A phenylalanine on a β-strand, with helices alongside, marks this site on antibiotic biosynthesis monooxygenase from Enterobacterales. A 93-residue minibinder pairs a strand of its own with that strand and lays its first helix against the target's helices.

Target sequence: MSVYIIASLTADPKAIKSIEPVLKELINKSRLENGCVRYDAFLGEKSVTFVEEWTSVDALNQHEKTIHFQALVLEIEKNNMGIEVNFVQSLM

Starting binder: MSKYLAIALSGIVNNIAILPLIRRKRKKKDESDALNGLSVRFKKDGTVILRIKDVEGEIPKIDKNIDTSSLREELLKYIKEFVEKFEKRYLNN

This is the structural model for those sequences.
């Protein structure tokens, strides 16, 4: 059974703009990971929203160890961003 | 320490996902069901708020300069408190 995640980063628009290259790399590399079914990101004025699907908890754990994930973590800390992670169910 | 977010998230996920296995010796597929409805919020002041349904727990700001093993132990303390709170609310009879 898949793990479904809706996650968001919250920050000033300038901070969000500044990390777009890191976000693009994150998306591209995450989609190549074993166990990644879906990895999308959507920009708001003060937010980035991720929609993710992983085939297992183990796949998610491996994702959290990748260089591209760690690069995002560094930007989150540097920019003092807010983070919320919600584990959700698929409607269908 | 740049690894704090990843270590915290991994610790929360793993310790909450095994709830059905600990209580009922269920299959690994139950791990994703156990996570369903979990909300994790990393606040700017360094605290982490955990929520499942109407049960909420808090992890206070932890010194990011401690070693990885000590960080995991500290996080586990608060995660277990949250898990126990959830179990008392929904799994105690």
């Amino acid at each position: 059974m898949s793990v479904y995640i809706i996650a968001s980063l919250t920050a000033d628009p300038k901070a969000i703009k500044s990390i777009e290259p890191v976000l693009k790399e994150l998306i591209n590399k995450s989609r190549l990971e074993n166990g990644c079914v879906r990895y999308d990101a959507f920009l708001g004025e003060k937010s980035v929203t991720f929609v993710e699907e992983w085939t297992s908890v183990d796949a998610l754990n491996q994702h959290e160890k990748t260089i591209h994930f760690q690069a995002l973590v560094l930007e989150i800390e540097k920019n003092n961003m807010g983070i919320e992670v919600n584990f959700v169910q698929s409607l269908m | 320490m740049s690894k704090y977010l990843a270590i915290a998230l991994s610790g929360i996920v793993n310790n909450i996902a095994i709830l059905p296995l600990i209580r009922r010796k269920r299959k690994k597929k139950d791990e994703s069901d156990a996570l369903n409805g979990l909300s994790v919020r990393f606040k700017k002041d360094g605290t982490v708020i955990l929520r499942i349904k109407d049960v909420e727990g808090e992890i206070p700001k932890i010194d990011k300069n401690i070693d990885t093993s000590s960080l995991r132990e500290e996080l586990l303390k608060y995660i277990k408190e949250f898990v126990e709170k959830f179990e008392k609310r929904y799994l105690n009879n």

All structures and effects on binding here are computed, not measured. Residues belong to the binder unless marked as the target's. Each trial modifies the reference, the best design so far.

Trial 1. Ala17 touches target Val57, Leu35 touches target Phe87, and Phe42 lies against target Ile83. What does p.Ala17Ser/p.Leu35Glu/p.Phe42Ile do to binding?

Prediction: It impairs it, so the starting design remains the reference. Ile42 keeps its packing and backbone hydrogen bond, but Ser17 and Glu35 lose their partners. Making two nonpolar contacts polar is a plausible cause.

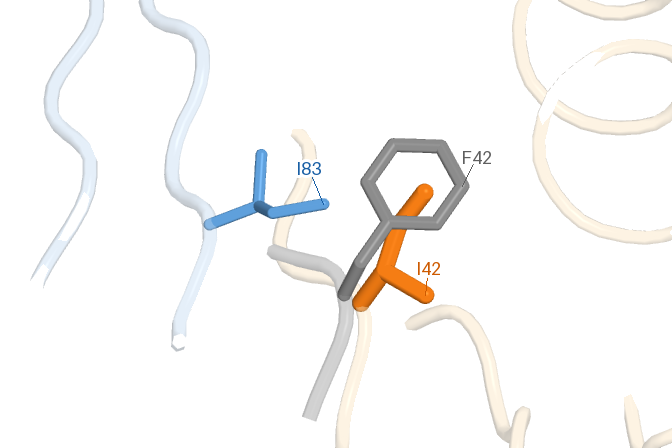
Position 42 in p.Phe42Ile beside target Ile83, with the old side chain gray, the new one orange and the target residue blue. Throughout, dashed lines are the polar contacts of just the one model drawn; a bond that most other predictions lack is treated as absent in the text.

Trial 2. Leu5 nestles among target Val73, Ile76 and Ile83, Ser32 grazes the target's N-terminus, and Val40 pairs with target Val85 through the backbone. Does p.Leu5Glu/p.Ser32Asn/p.Val40Phe improve binding?

Prediction: No, it is a large regression. Asn32 gains hydrogen bonds to target Met1 and Thr55, and Phe40 meets target Val85 and Phe87, but Glu5 loses its contacts. A carboxylate probably suits that hydrophobic patch poorly, and Phe40 may crowd the paired strands.

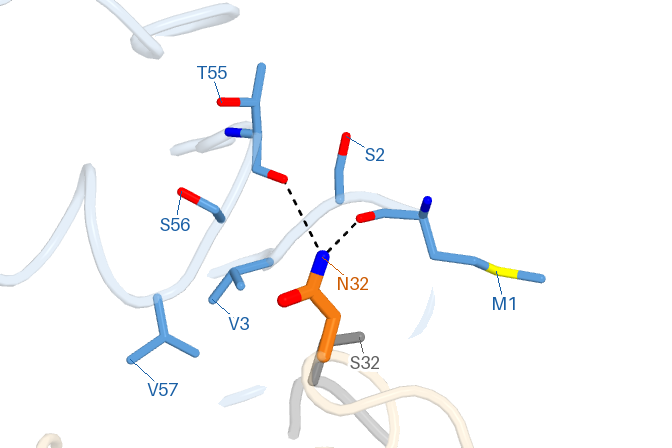
The p.Ser32Asn substitution with target Met1, Val3 and Thr55.

Trial 3. Ala6 only brushes target Glu64, Phe69 and Gln70, as Ser32 does target Met1, Ser2 and Val3. Would p.Ala6Thr/p.Ser32Ala disrupt binding?

Prediction: No, it enhances binding and becomes the reference. Thr6 hydrogen-bonds to target Gln70, while Ala32 settles against target Met1 and Val3. Either match could help: a hydroxyl for an amide, or a methyl for nonpolar neighbours.

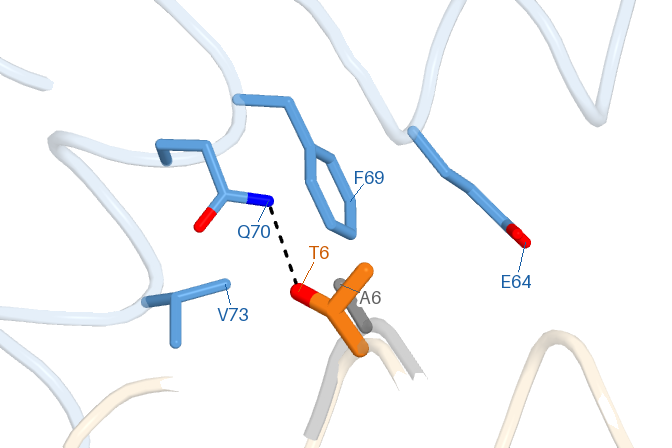
The p.Ala6Thr substitution with target Glu64, Phe69, Gln70 and Val73.

Trial 4. Ser10 skims target Asn61 and Glu64, Asn36 hydrogen-bonds to target Gln89, and Phe86 has no stable target contact. How does p.Ser10Asp/p.Asn36Gln/p.Phe86Tyr affect binding?

Prediction: It has no clear effect, and the reference stands. Asp10 puts a like charge near target Glu64, Gln36 keeps the packing without the hydrogen bond, and Tyr86 finds no partner. These apparent costs may be small or offset.

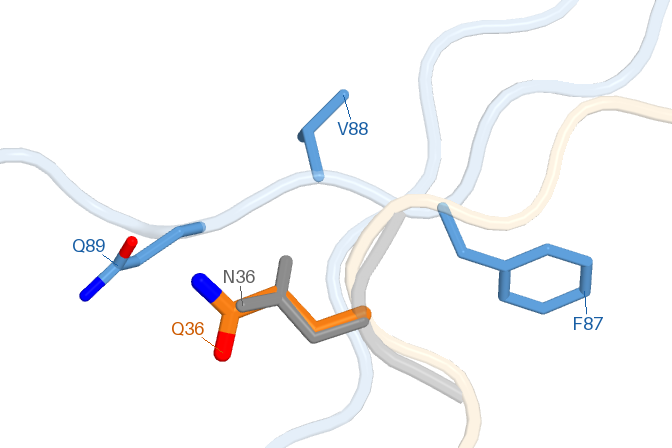
The p.Asn36Gln substitution with target Phe87, Val88 and Gln89.

Trial 5. Asp33 rests on target Met1, loop residue Asn36 bonds to target Gln89, and Thr68 lies outside the interface. Is p.Asp33Glu/p.Asn36Gln/p.Thr68Asp an improvement?

Prediction: Yes, and all three substitutions enter the reference. Glu33 and Gln36, each one methylene longer, touch the same partners, though Gln36 lacks the hydrogen bond. Asp68 makes no steady contact. The contacts do not explain the gain.

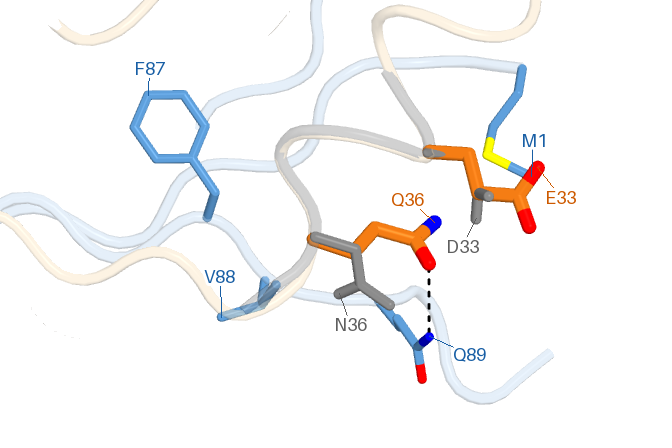
The p.Asp33Glu/p.Asn36Gln substitutions with target Met1, Phe87 and Gln89.

Trial 6. Leu9 leans on target Glu64, Leu38 on target Phe87, and Lys44 on target Met81 and Gly82. Would p.Leu9Met/p.Leu38Met/p.Lys44Glu disrupt binding?

Prediction: Yes, binding is disrupted. Met38 preserves its contacts, but Met9 and Glu44 hardly reach the target. Val13 also leaves target Phe87, and a salt bridge from Lys28 to target Asp58 disappears. Several small losses may add up.

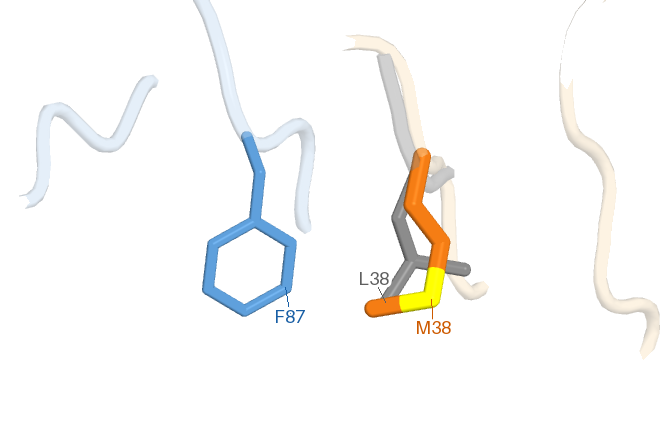
The p.Leu38Met substitution beside target Phe87.

Trial 7. Thr6 hydrogen-bonds to target Gln70, and strand residue Phe42 meets target Ile83 through both backbone and side chain. What does p.Thr6Asn/p.Phe42Met do to binding?

Prediction: It impairs it. Asn6 loses the hydrogen bond, and Arg41 slips off target Glu84, although Met42 retains both contacts. The missing bond could be responsible, as could replacing a rigid ring with a flexible chain.

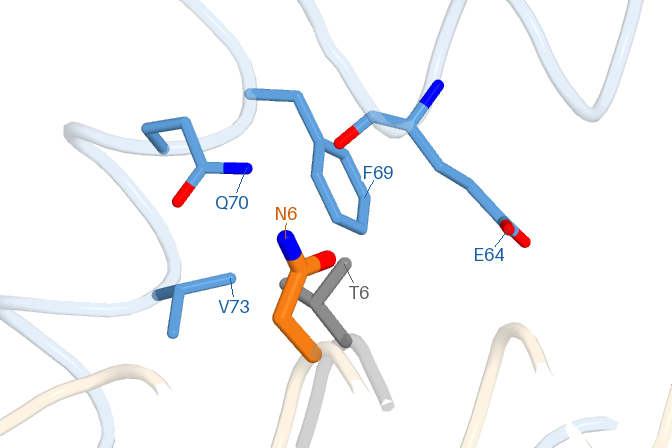
The p.Thr6Asn substitution with target Glu64, Phe69 and Gln70.

Trial 8. Binder Met1 grazes target Glu77, Asn14 hydrogen-bonds to target Asn61, and Gly37 pairs with the backbone of target Phe87. Does p.Met1Asn/p.Asn14Leu/p.Gly37Tyr improve binding?

Prediction: No, it is a severe regression. Asn1 and Leu14 have no steady partners, Tyr37 loses the backbone bond, and Leu35 comes off target Phe87. The strand may need glycine's small size or flexibility here, though that substitution is not isolated.

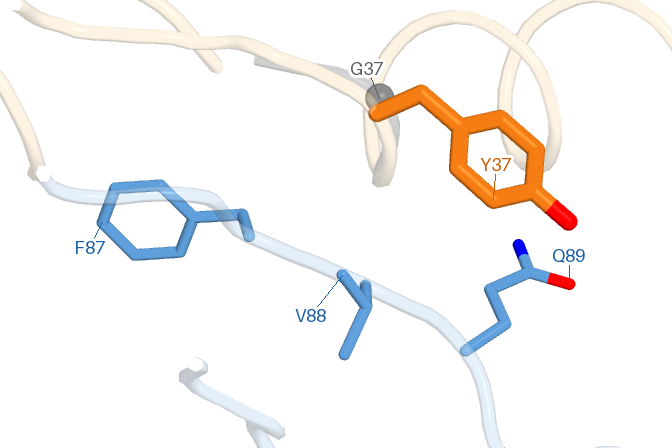
The p.Gly37Tyr substitution with target Phe87, Val88 and Gln89.

Trial 9. Asn14 bonds to target Asn61, Glu31 touches target Val57 near the negative charge of target Asp58, and Gln36 rests on target Gln89. Would p.Asn14Lys/p.Glu31Leu/p.Gln36Asn disrupt binding?

Prediction: Yes, binding weakens. Asn36 regains its hydrogen bond and Leu31 packs without the like charge, but Lys14 loses its bond. That loss, with Lys28 and Glu33 also releasing the target, may outweigh the gains.

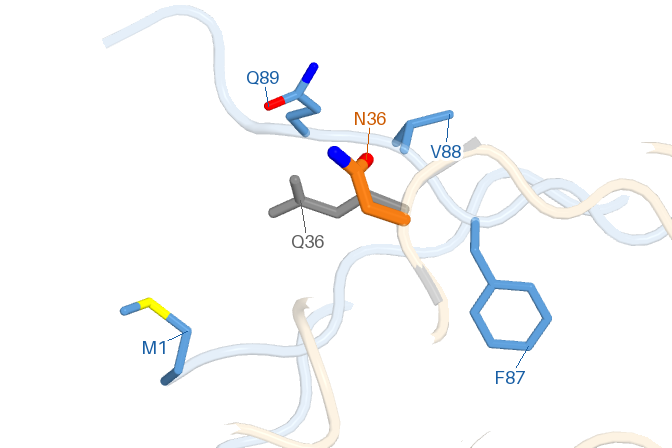
The p.Gln36Asn substitution with target Met1, Phe87 and Gln89.

Trial 10. Binder Ser2 touches target Leu74 and makes a backbone hydrogen bond to target Glu77, while Leu35 sits against target Phe87. How does p.Ser2Ala/p.Leu35Tyr affect binding?

Prediction: It impairs it. Ala2 keeps only the backbone bond, Tyr35 has no stable contact, and Ala32 and Glu33 leave target Met1. Together with trial 1, this suggests that leucine at 35 helps seat the second helix.

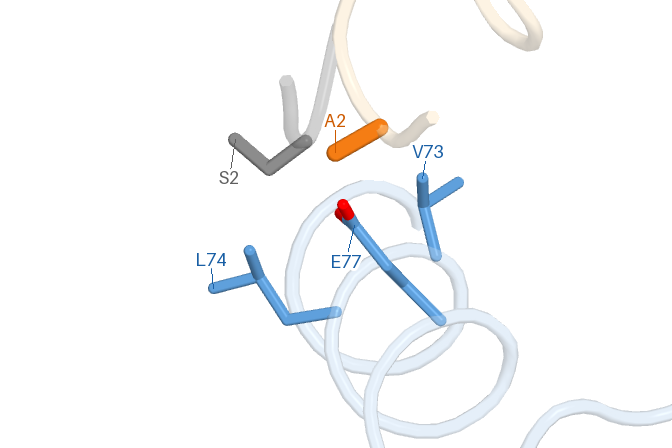
The p.Ser2Ala substitution with target Val73, Leu74 and Glu77.

Trial 11. Leu5 contacts target Val73, Ile76 and Ile83, and Asn14 bonds to target Asn61. Is p.Leu5Phe/p.Asn14Glu an improvement?

Prediction: No, binding is neither better nor worse, and the reference stays. Phe5 still reaches target Val73 and Ile83, while Glu14 loses the hydrogen bond. The patch seems to accept another hydrophobic residue, and the bond is either dispensable or compensated.

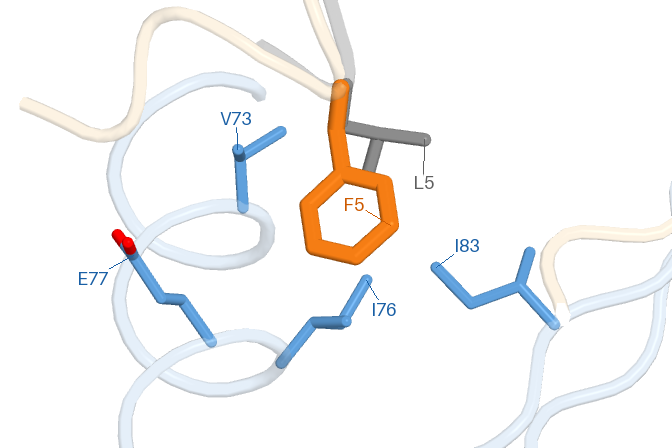
The p.Leu5Phe substitution with target Val73, Ile76 and Ile83.

Trial 12. Ala32 lies against target Met1, and Phe42 against target Ile83. Would p.Ala32Glu/p.Phe42Glu disrupt binding?

Prediction: Yes, severely. Glu32 touches target Met1 and Val3, but Glu42 retains only its backbone bond, and Thr6 loses its bond to target Gln70. Both new charges sit by nonpolar side chains, where shedding water is probably costly.

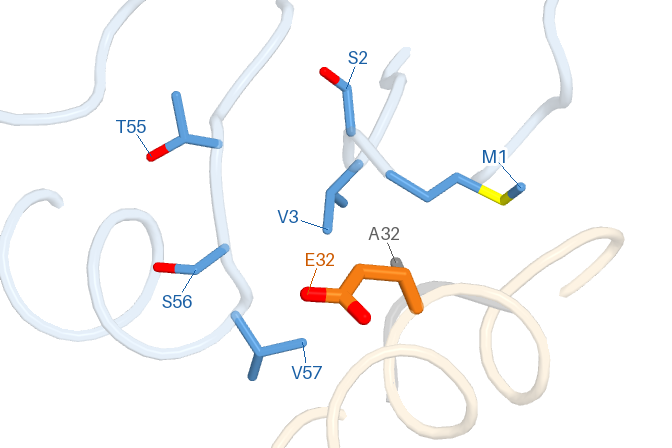
The p.Ala32Glu substitution with target Met1, Val3 and Val57.

Trial 13. Ala32 contacts target Met1, and loop residue Lys44 contacts target Met81 and Gly82. What does p.Ala32Tyr/p.Lys44Leu do to binding?

Prediction: It impairs it. Tyr32 shifts to target Ser56 and Val57, Leu44 shifts to target Asn80, and Glu33 loses target Met1. The ring may be too large for alanine's place beside the target's N-terminus.

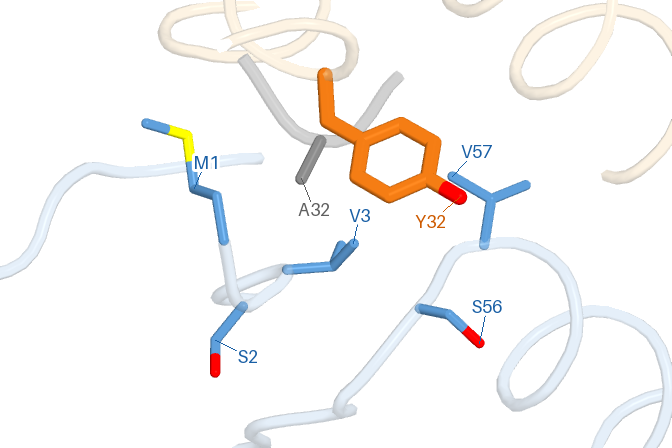
The p.Ala32Tyr substitution with target Met1, Ser56 and Val57.

Trial 14. Leu5 sits among target Val73, Ile76 and Ile83, and Val40 shares a backbone bond with target Val85. Does p.Leu5Ile/p.Val40Trp improve binding?

Prediction: No, it is a large regression. Ile5 keeps leucine's partners and adds target Glu77, and Trp40 presses on target Ile83 and Val85. However, Val13 loses target Phe87, and Ser39 loses its bond to target Asn86, as in trial 2. An aromatic ring at 40 probably gains contacts by displacing its neighbours.

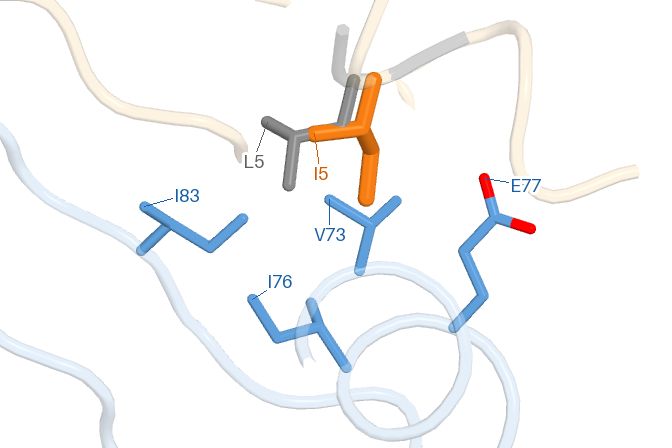
The p.Leu5Ile substitution with target Val73, Ile76, Glu77 and Ile83.

Trial 15. Thr6 bonds to target Gln70, while Ala8, on the same helix, has no steady target partner. Would p.Thr6Ala/p.Ala8Leu disrupt binding?

Prediction: No, binding looks undisturbed, and the reference is retained. Ala6 loses the hydrogen bond, Leu8 gains no partner, and Leu5 picks up target Glu77. That bond may therefore matter less than trials 3 and 7 suggest.

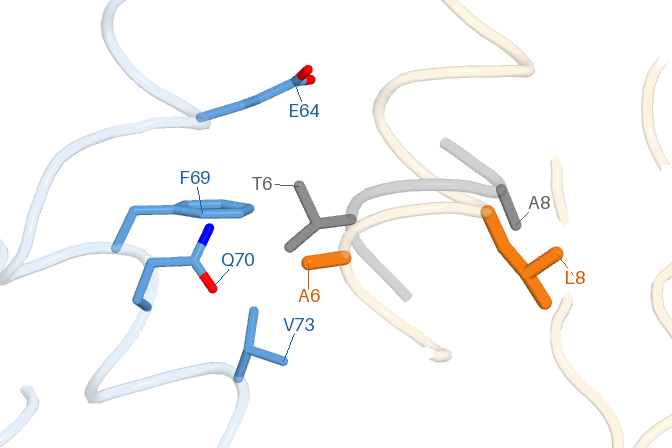
The p.Thr6Ala/p.Ala8Leu substitutions with target Phe69, Gln70 and Val73.

Trial 16. Leu9 rests on target Glu64, Lys29 brushes target Met1, and Glu31 touches target Val57 near target Asp58. How does p.Leu9Ile/p.Lys29Arg/p.Glu31Asn affect binding?

Prediction: It impairs it. The new side chains touch much the same residues, but Val13 loses target Phe87 and Lys28 its salt bridge. β-branched Ile9 might shift the first helix, although the contacts leave the cause uncertain.

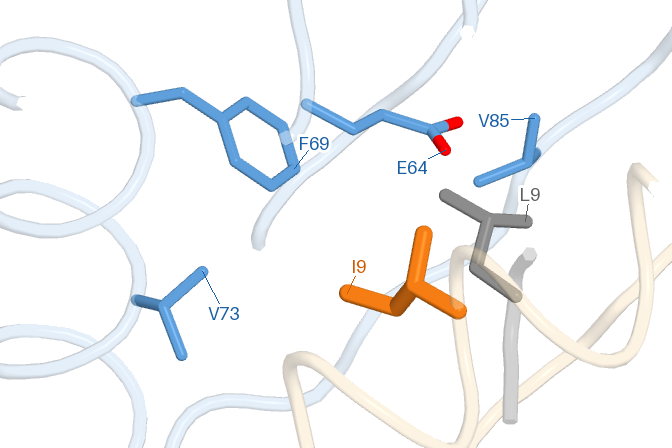
The p.Leu9Ile substitution with target Glu64, Phe69, Val73 and Val85.

Trial 17. Val13 touches target Phe87, and Glu31 lies against target Val57, close to target Asp58. Is p.Val13Ile/p.Glu31Pro an improvement?

Prediction: Yes, and it becomes the reference. Ile13 spans target Leu60 and Phe87, Pro31 keeps target Val57 without the like charge, and Asp30 bonds to the backbone of target Met1. The Lys28 salt bridge is lost, so it appears inessential. Isoleucine's extra carbon may fill a gap, and proline may steady the start of the second helix, but neither is tested alone.

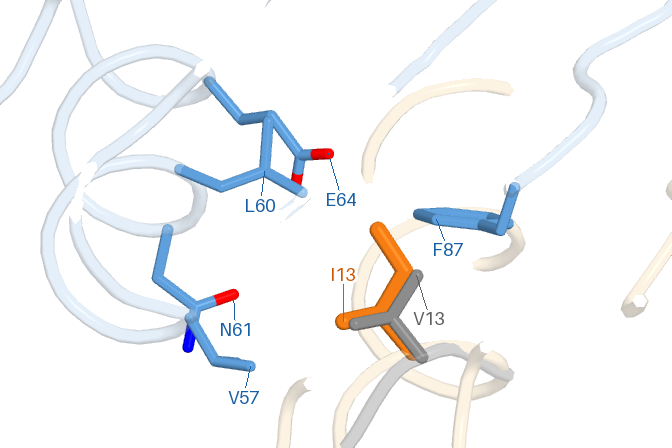
The p.Val13Ile substitution with target Leu60, Asn61 and Phe87.

Trial 18. Ile52, on the second strand, and Lys53, in the following loop, make no stable target contacts. Would p.Ile52Lys/p.Lys53Gly disrupt binding?

Prediction: No, binding looks unchanged, and the reference stands. Neither Lys52 nor Gly53 engages the target, which probably explains the tolerance.

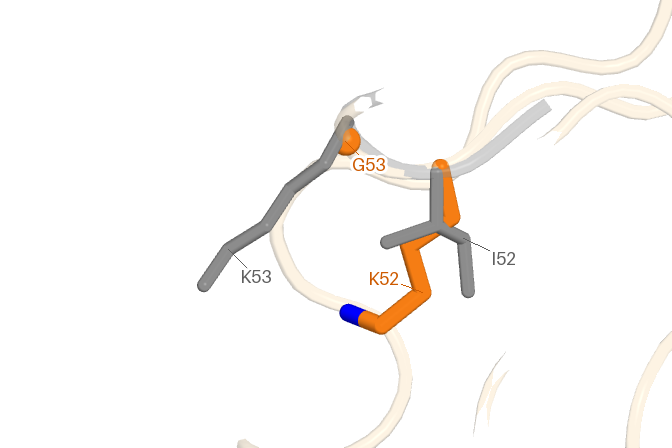
The p.Ile52Lys/p.Lys53Gly substitutions, with no target residue near enough to draw.

The best design comes from trial 17. It carries p.Ala6Thr/p.Val13Ile/p.Glu31Pro/p.Ser32Ala/p.Asp33Glu/p.Asn36Gln/p.Thr68Asp, has a confidently modelled interface, and is predicted to bind far better than the start.

Final binder: MSKYLTIALSGIINNIAILPLIRRKRKKKDPAEALQGLSVRFKKDGTVILRIKDVEGEIPKIDKNIDDSSLREELLKYIKEFVEKFEKRYLNN

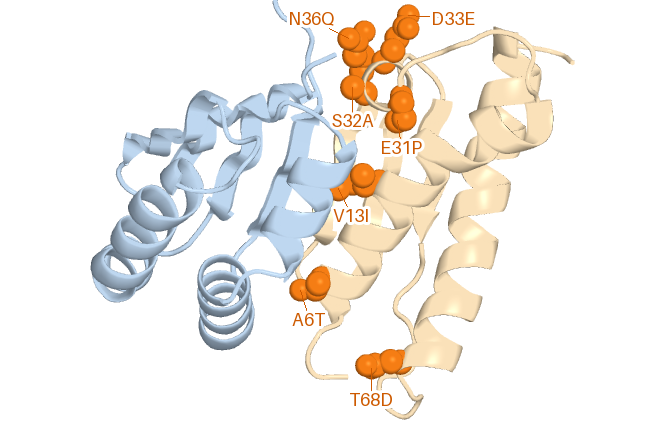
The final complex, with the target pale blue, the binder pale orange and side chains that differ from the start as orange spheres.

Because the substitutions come in groups, lessons about single positions are inferences. The predictions favor a binder strand whose backbone pairs with target Ile83, Val85 and Phe87. It carries glycine at 37, leucine at 38, compact valine at 40 and phenylalanine at 42, with Ser39 hydrogen-bonding to target Glu84 and Asn86.

Around that strand they favor well-fitted nonpolar side chains: leucine or perhaps phenylalanine at 5 for the patch around target Val73, Leu9 against target Glu64, Ile13 and Leu35 around target Phe87, Pro31 on target Val57, and small Ala32 by the target's N-terminus. Thr6, Asn14 and Gln36 hydrogen-bond to target Gln70, Asn61 and Gln89 respectively in the final model, though these bonds seem more negotiable. The predictions argue against negative charge at 5, 35 or 42 and bulky rings at 32, 35, 37 or 40, even where a ring adds contacts.